Reading the interface between a nanobody and an acyl carrier protein

The starting design is a 126-residue nanobody modelled against an acyl carrier protein from Reyranella. Its three binding loops, CDR1, CDR2 and CDR3, sit across a helical patch and the target's N-terminal segment.

Target sequence: MSIKVTEQGVREIIAGVVERVCTDDLQASEDFYDFGFDSLDHAQILMRIEEVFGVLIAEDDLDDCRSIEAIIEYAARPVGQAC

Starting nanobody: QVQLQESGGGLVQAGGSLRLSCAASGGTSRIVVMAWFRQAPGKAREFAAGILLYGGQTDYEDSVKGRFTISRDNAKNTMYLQMNSLKPEDTAVYYCAAQLKPRGLHMNRPEDYDYWGKGTQVTVSS

Predicted complex (target, then binder):
């Protein structure tokens, strides 16, 4: 069984990265910057997502991964299906 | 440096139950996956059960599915294996293992684990 990126898993990562604020009110579709995270928070979240789930987020795609939902959708994309 | 300590092994009759515990200490905030592997005499070490510590996703080897349940208590940095309906073929040394950094998309490869406990003996008599 392969490891999958789940909302609960992403929420647990965010809570561990941004300990200085309570994130219980962060909606899954909410843009991280609208919620009040800064660029360091965003980068640390994405690095931890890659570490925990083994997801590779391309440098050109970082700005597309600005919410919980966006990260899950990004991780669900087929990795360049190769034969 | 992560240290893993198993407990709860012992001798039990077939059909019985045991609960194994694995307490993790040192650098534990970096642990991503914890798992139980087992090794019967003269056999290769094999995966029994694993749990992702972010989101709680679990995996089980087919021969234990429905009988074993892996769980965790994040507040105590402790993982448990509830083993029900035990059979003589479950006799093995059970090892707790931890990954700090995933090396793949699966929990069942022993080469992906960074730290190992010393093991606890489980013996199931007929």
């Amino acid at each position: 069984m392969s490891i999958k990126v789940t909302e609960q898993g992403v929420r647990e990562i965010i809570a561990g990265v941004v300990e200085r604020v309570c994130t219980d009110d962060l909606q899954a579709s909410e843009d991280f910057y609208d919620f009040g995270f800064d660029s360091l928070d965003h980068a640390q979240i994405l690095m931890r997502i890659e570490e925990v789930f083994g997801v590779l987020i391309a440098e050109d795609d970082l700005d597309d991964c600005r919410s919980i939902e966006a990260i899950i959708e990004y991780a669900a994309r087929p990795v360049g299906q190769a034969c | 440096q992560v240290q893993l300590q198993e407990s709860g092994g012992g001798l039990v009759q077939a059909g019985g139950s045991l609960r194994l515990s694995c307490a993790a200490s040192g650098g534990t905030s970096r642990i991503v996956v914890m798992a139980w592997f087992r090794q019967a005499p003269g056999k290769a070490r094999e995966f029994a059960a694993g749990i992702l510590l972010y989101g709680g996703q679990t995996d089980y080897e087919d021969s234990v599915k429905g009988r074993f349940t892996i769980s965790r208590d994040n507040a105590k940095n402790t993982m448990y294996l509830q083993m029900n309906s035990l059979k003589p073929e479950d006799t093995a040394v059970y090892y707790c293992a931890a990954q700090l950094k995933p090396r793949g998309l699966h929990m069942n490869r022993p080469e992906d684990y960074d730290y190992w406990g010393k093991g606890t003996q489980v013996t199931v008599s007929s």

Every structure and binding effect here comes from computation, not from measurement. Residues are numbered sequentially along each chain, without an antibody numbering scheme.

In CDR1, Arg30 forms a salt bridge with target Glu51 while lying near the like charge of target Arg48, and Val32 rests on target Val52. In CDR2, Leu52 and Tyr54 meet nonpolar side chains, Gly55 hydrogen-bonds through its backbone to target Glu12, and Gln57 and Asp59 reach target Lys4 and Met1. Framework Arg72 also pairs with Glu12. In CDR3, Pro102 touches target Val52, while Leu105, His106 and Met107 lie along the target's first three residues.

Each variant is made from the best design so far, the incumbent, and compared with it. All replacements are in the nanobody.

Y54H, in CDR2, is predicted to weaken binding. Tyr54 lies against target Glu12, Ile13 and Val52 and hydrogen-bonds to target Arg48. With histidine, the complex has no reliable pose, so the new contacts are unknown. The smaller, more polar ring plausibly cannot both cover that surface and reach Arg48.

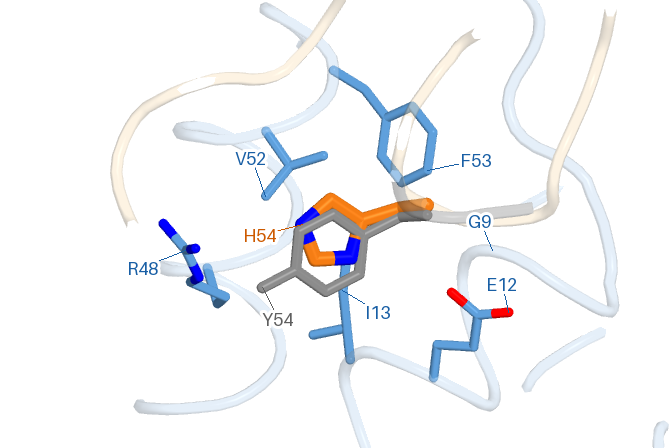
Y54H near target Glu12, Ile13, Arg48 and Val52, with the old side chain in gray, the new one in orange and target residues in blue. Each close-up shows one of several predicted models, with close polar atoms joined by dashes; the text goes by what most predictions agree on, which may be fewer bonds.

With L52M/L53R, also in CDR2, predicted affinity decreases. The nanobody's Leu52 sits against target Ile3 and Phe53, whereas Leu53 only grazes target Glu12. Arginine might seem a natural partner for that glutamate, but the variant cannot be placed with confidence, and the effects of the two replacements cannot be separated.

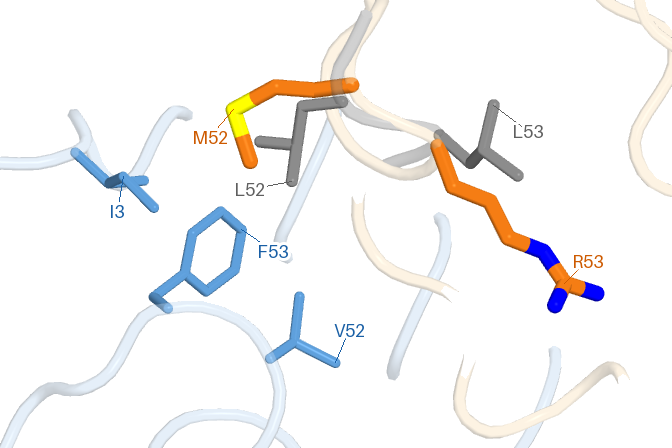
L52M/L53R with target Ile3, Val52 and Phe53.

P102Q, in CDR3, is predicted to boost binding greatly. Proline touches only target Val52; glutamine keeps that contact, adds target Ile3 and Phe53, and forms a backbone-to-backbone hydrogen bond with target Glu51. Its longer side chain can cover more surface, and removing the proline ring frees a backbone NH, which may account for the new bond. This variant becomes the incumbent.

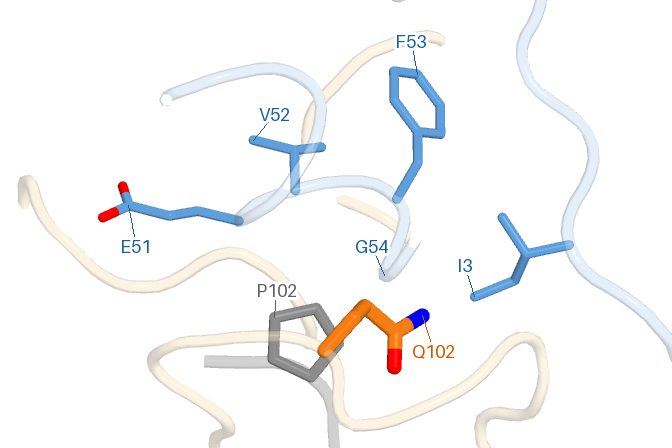
P102Q with target Ile3, Glu51, Val52, Phe53 and Gly54.

Y54R is expected to hurt considerably, and it yields no dependable pose. The incumbent's tyrosine spans target Glu12, Ile13 and Val52 and bonds to Arg48. Arginine could in principle pair with Glu12, but it would also bring positive charge toward Arg48 and remove the aromatic ring, either of which could be costly.

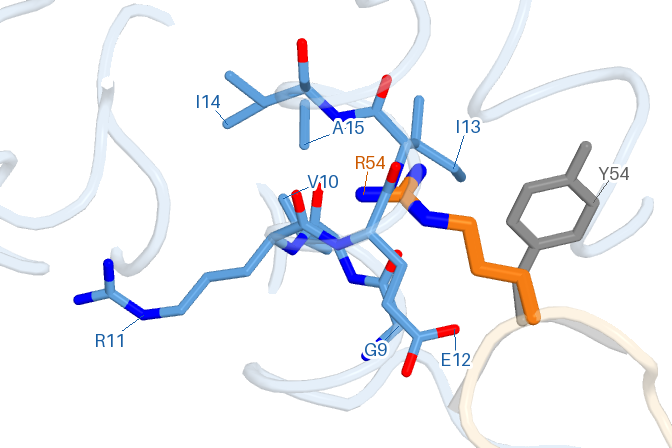
Y54R overlaid on the incumbent's pose, with target residues Gly9 through Ala15.

Predicted affinity decreases sharply with L53Y. Both the old leucine and the new tyrosine merely brush target Glu12, so the contacts do not explain the loss. One possibility is that this residue shapes CDR2, and that a bulkier ring disturbs its neighbours Leu52 and Tyr54.

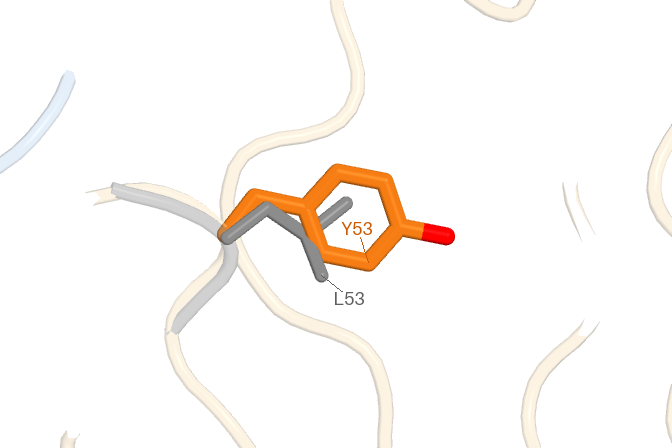
L53Y, with no target residue close enough to be drawn.

R30Q, in CDR1, is expected to reduce affinity. Glutamine removes the like-charge encounter with target Arg48, which it scarcely touches, but also gives up the salt bridge to target Glu51. Meanwhile, the nanobody's Gln102 shifts from target Val52 to Gly54. In this incumbent, the salt bridge may be worth more than the repulsion costs.

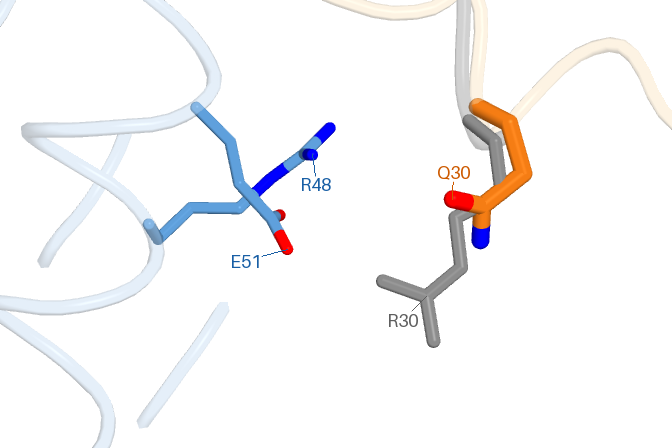
R30Q with target Arg48 and Glu51.

Y54L is predicted to diminish binding substantially, and the model finds no convincing placement. Leucine is nonpolar enough for target Ile13 and Val52, but it lacks both tyrosine's flat ring and any group that could bond to target Arg48. Hydrophobicity alone appears insufficient here.

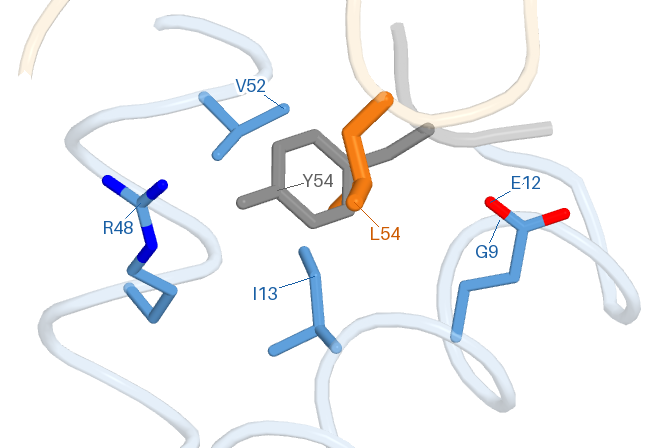
Y54L with target Gly9, Glu12, Ile13, Arg48 and Val52.

The pair V32L/L105V, in CDR1 and CDR3, is predicted to weaken binding markedly. Leu32 meets target Val52 just as valine does, but Val105 loses the backbone hydrogen bond to target Ile3 and only skims Met1 and Ile3. The nanobody's Arg30 also loses its salt bridge, and Gln102 loses its Ile3 contact and its backbone bond to Glu51. Such scattered losses suggest a shifted fit, which either replacement could cause.

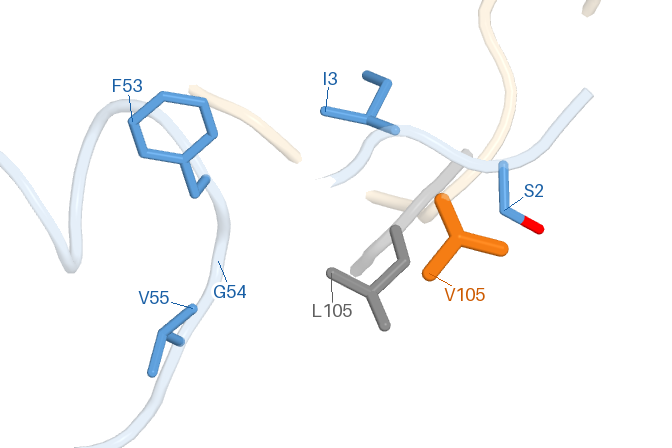
L105V, one of the two replacements, with target Ser2, Ile3, Phe53, Gly54 and Val55.

With H106R, in CDR3, predicted affinity increases. In the incumbent, His106 has only glancing contact with target Met1, Ser2 and Ile3, whereas arginine settles against Met1, probably helped by its long, flexible chain. The nanobody's Asp59 gains a hydrogen bond to the Met1 backbone, and Gln102 trades target Val52 for Gly54. The N-terminus appears better held, and this variant takes over as incumbent, carrying P102Q/H106R.

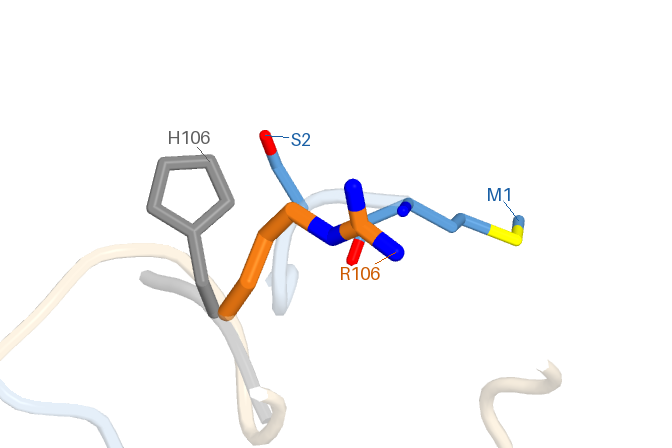
H106R with target Met1 and Ser2.

R30Y/D59Y, in CDR1 and CDR2, is expected to hurt. Tyr30 gives up the Glu51 salt bridge and finds no lasting partner. Tyr59 spreads over target Met1, Ser2 and Ile3, and bonds to the backbone of Ser2 instead of Met1. The nanobody's Phe47 and Asn108 also reach Met1, and Gln102 regains target Val52. However, Leu105 loses its backbone bond to Ile3, and Arg106 leaves Met1. The added packing apparently does not repay these losses, though neither replacement can be singled out.

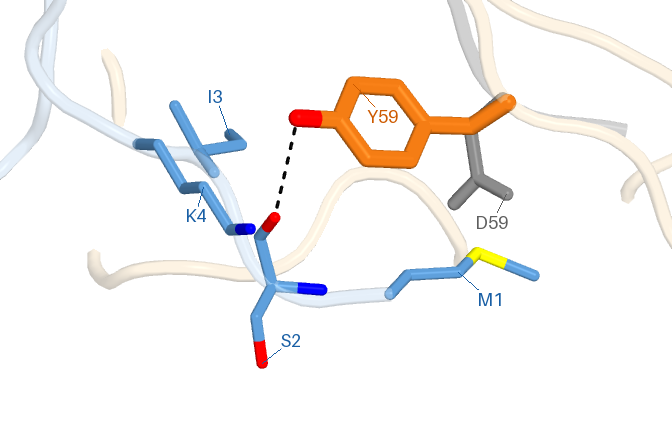
D59Y, one of the two replacements, with target Met1, Ser2, Ile3 and Lys4.

R106V is predicted to diminish binding. Where arginine lies against target Met1, the short valine hardly reaches Met1 or Ile3. Elsewhere, the nanobody's Leu52 picks up target Ile3, and Gln102 moves from Gly54 back to Val52. Taken with histidine's loose contact, this suggests that position 106 benefits from reach.

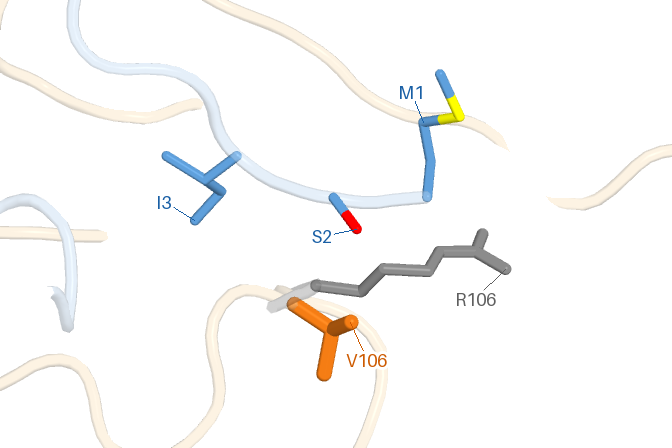
R106V with target Met1, Ser2 and Ile3.

L53I is expected to reduce affinity greatly. Isoleucine, like leucine, only grazes target Glu12. The differences lie elsewhere: Gln102 regains target Val52, but Leu52 loses it, Asp59 loses its bond to the Met1 backbone, and the nanobody's Lys101 leaves target Glu51. Since both tyrosine and an isomer of leucine fare poorly, position 53 may depend on a precise shape that supports the loop.

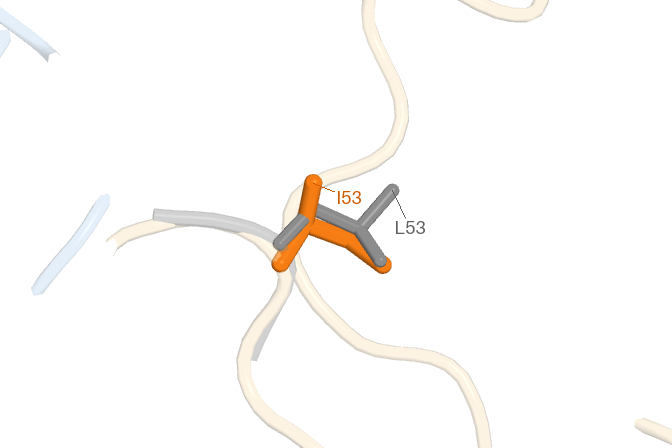
L53I, with no target residue near enough to appear.

For V32I/Y54R, predicted affinity decreases steeply. In the incumbent, both positions contact target Val52, and Tyr54 also meets Glu12, Ile13 and Arg48; the variant has no trustworthy pose. Y54R alone gives a similar result in an earlier incumbent, so it could account for the loss, leaving the effect of V32I unknown.

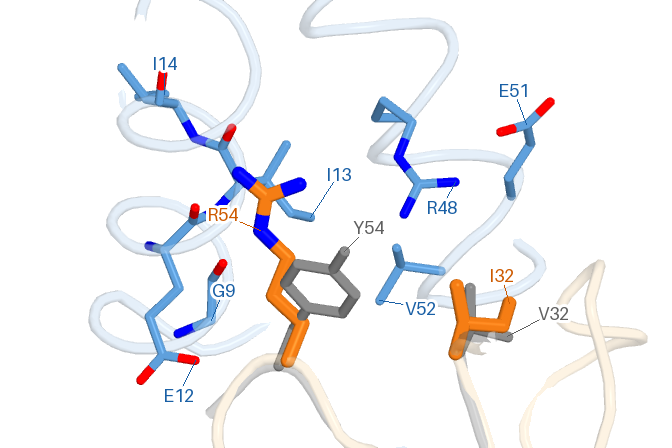
V32I/Y54R overlaid on the incumbent's pose, with target Glu12, Ile13, Arg48, Glu51 and Val52 among the residues drawn.

I31L/L105P, in CDR1 and CDR3, is predicted to strengthen binding. Ile31 has no persistent target contact, and leucine adds only a light touch on target Arg48. Pro105 keeps the backbone hydrogen bond to target Ile3, necessarily through its carbonyl, since proline has no backbone NH. The ring may steady the loop in a suitable shape, but the contacts change little and neither replacement is tested alone. Both join P102Q/H106R in the new incumbent.

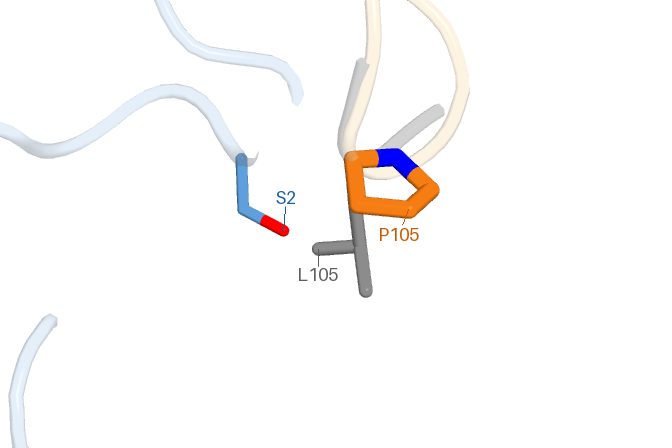
L105P, one of the two replacements, beside target Ser2.

Q57E, in CDR2, is expected to hurt badly. Glutamate, like glutamine, lies against target Lys4 and hydrogen-bonds to its backbone, but no salt bridge to the lysine appears. The nanobody's nearby Asp59 loses its bond to the Met1 backbone. Placing another negative charge so close to Asp59 may unsettle this stretch.

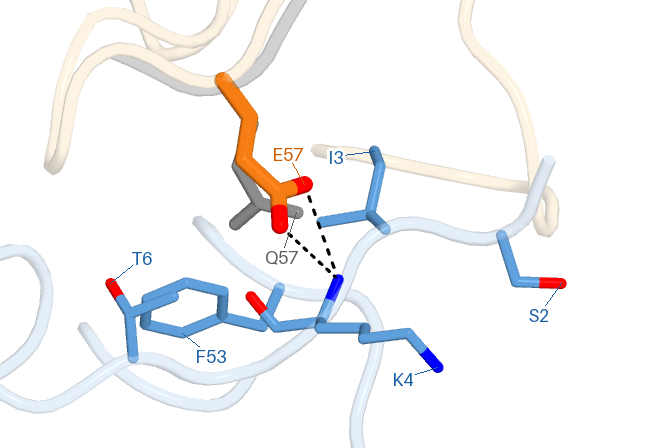
Q57E with target Ser2, Ile3, Lys4, Thr6 and Phe53.

R30Q, now in the updated incumbent, leaves predicted affinity essentially unchanged. Glutamine again loses the salt bridge to target Glu51 and makes little contact with Arg48, shedding both packing and repulsion there. This time, the backbone of the nanobody's Ser29 gains a hydrogen bond to Arg48, which may compensate. The value of Arg30 thus seems to depend on its surroundings. The incumbent stays.

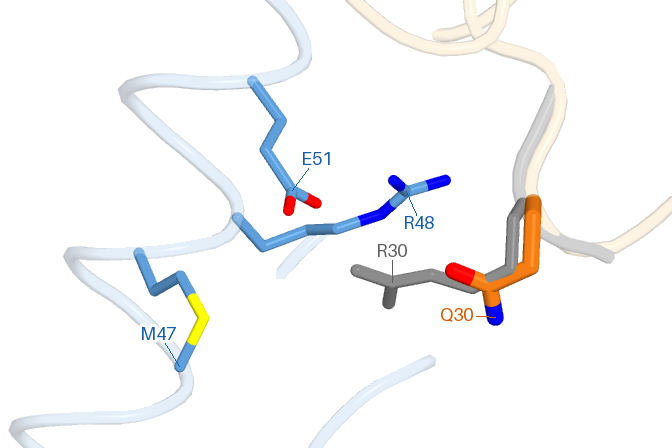
R30Q with target Met47, Arg48 and Glu51.

D59T, in CDR2, is predicted to weaken binding severely. Aspartate rests against target Met1 and hydrogen-bonds to its backbone, while threonine scarcely reaches it. Pro105 gains contact with target Ser2, but Arg106 loses Met1 and Gln102 loses Gly54. The carboxylate may suit the positively charged end of the target chain and help position Arg106 beside it.

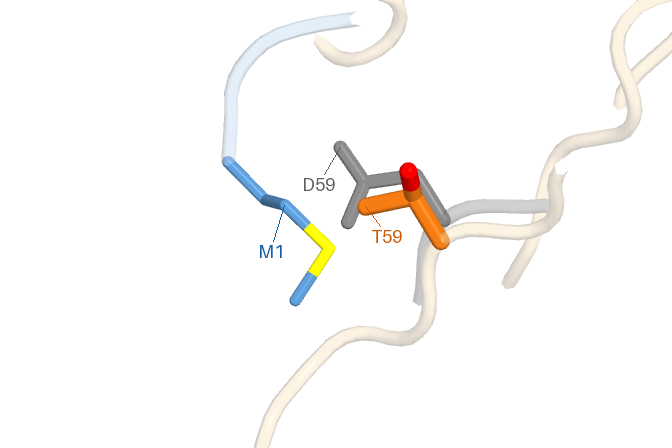
D59T with target Met1.

The best design overall carries I31L/P102Q/L105P/H106R. Its predicted affinity is far higher than that of the starting design, and its interface is modelled with confidence.

Final nanobody: QVQLQESGGGLVQAGGSLRLSCAASGGTSRLVVMAWFRQAPGKAREFAAGILLYGGQTDYEDSVKGRFTISRDNAKNTMYLQMNSLKPEDTAVYYCAAQLKQRGPRMNRPEDYDYWGKGTQVTVSS

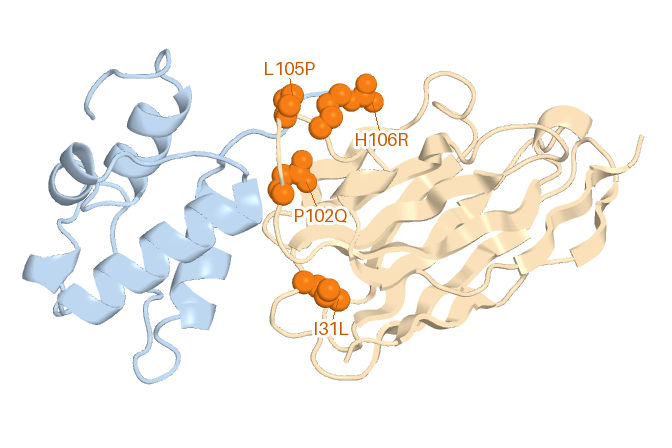
The whole final complex, with the target in pale blue, the nanobody in pale orange and side chains that differ from the start as orange spheres.

On this target, the predictions favor a binder that covers the nonpolar surface of Ile3, Ile13, Val52 and Phe53 while holding the N-terminal backbone with hydrogen bonds. On the nanobody, position 54 wants tyrosine, whose ring and hydroxyl can serve both the nonpolar patch and target Arg48. Glutamine at 102 offers reach and a backbone bond to target Glu51. Val32, Leu52 and Met107 supply nonpolar packing, although none is varied alone, and Gly55 bonds to target Glu12.

Along the target's N-terminus, the predictions favor neutral glutamine at 57, aspartate at 59 and the long arginine at 106. They also favor keeping the backbone bond from position 105 to target Ile3, as proline does in combination with Leu31. Arg30 is worth retaining for its salt bridge, though glutamine is tolerated in the final design.

The changes to avoid are histidine, leucine or arginine at 54, a negative charge at 57, threonine at 59 and a short side chain such as valine at 106. Leu53 is also best left alone: it hardly meets the target, yet every variant that replaces it is predicted to weaken binding.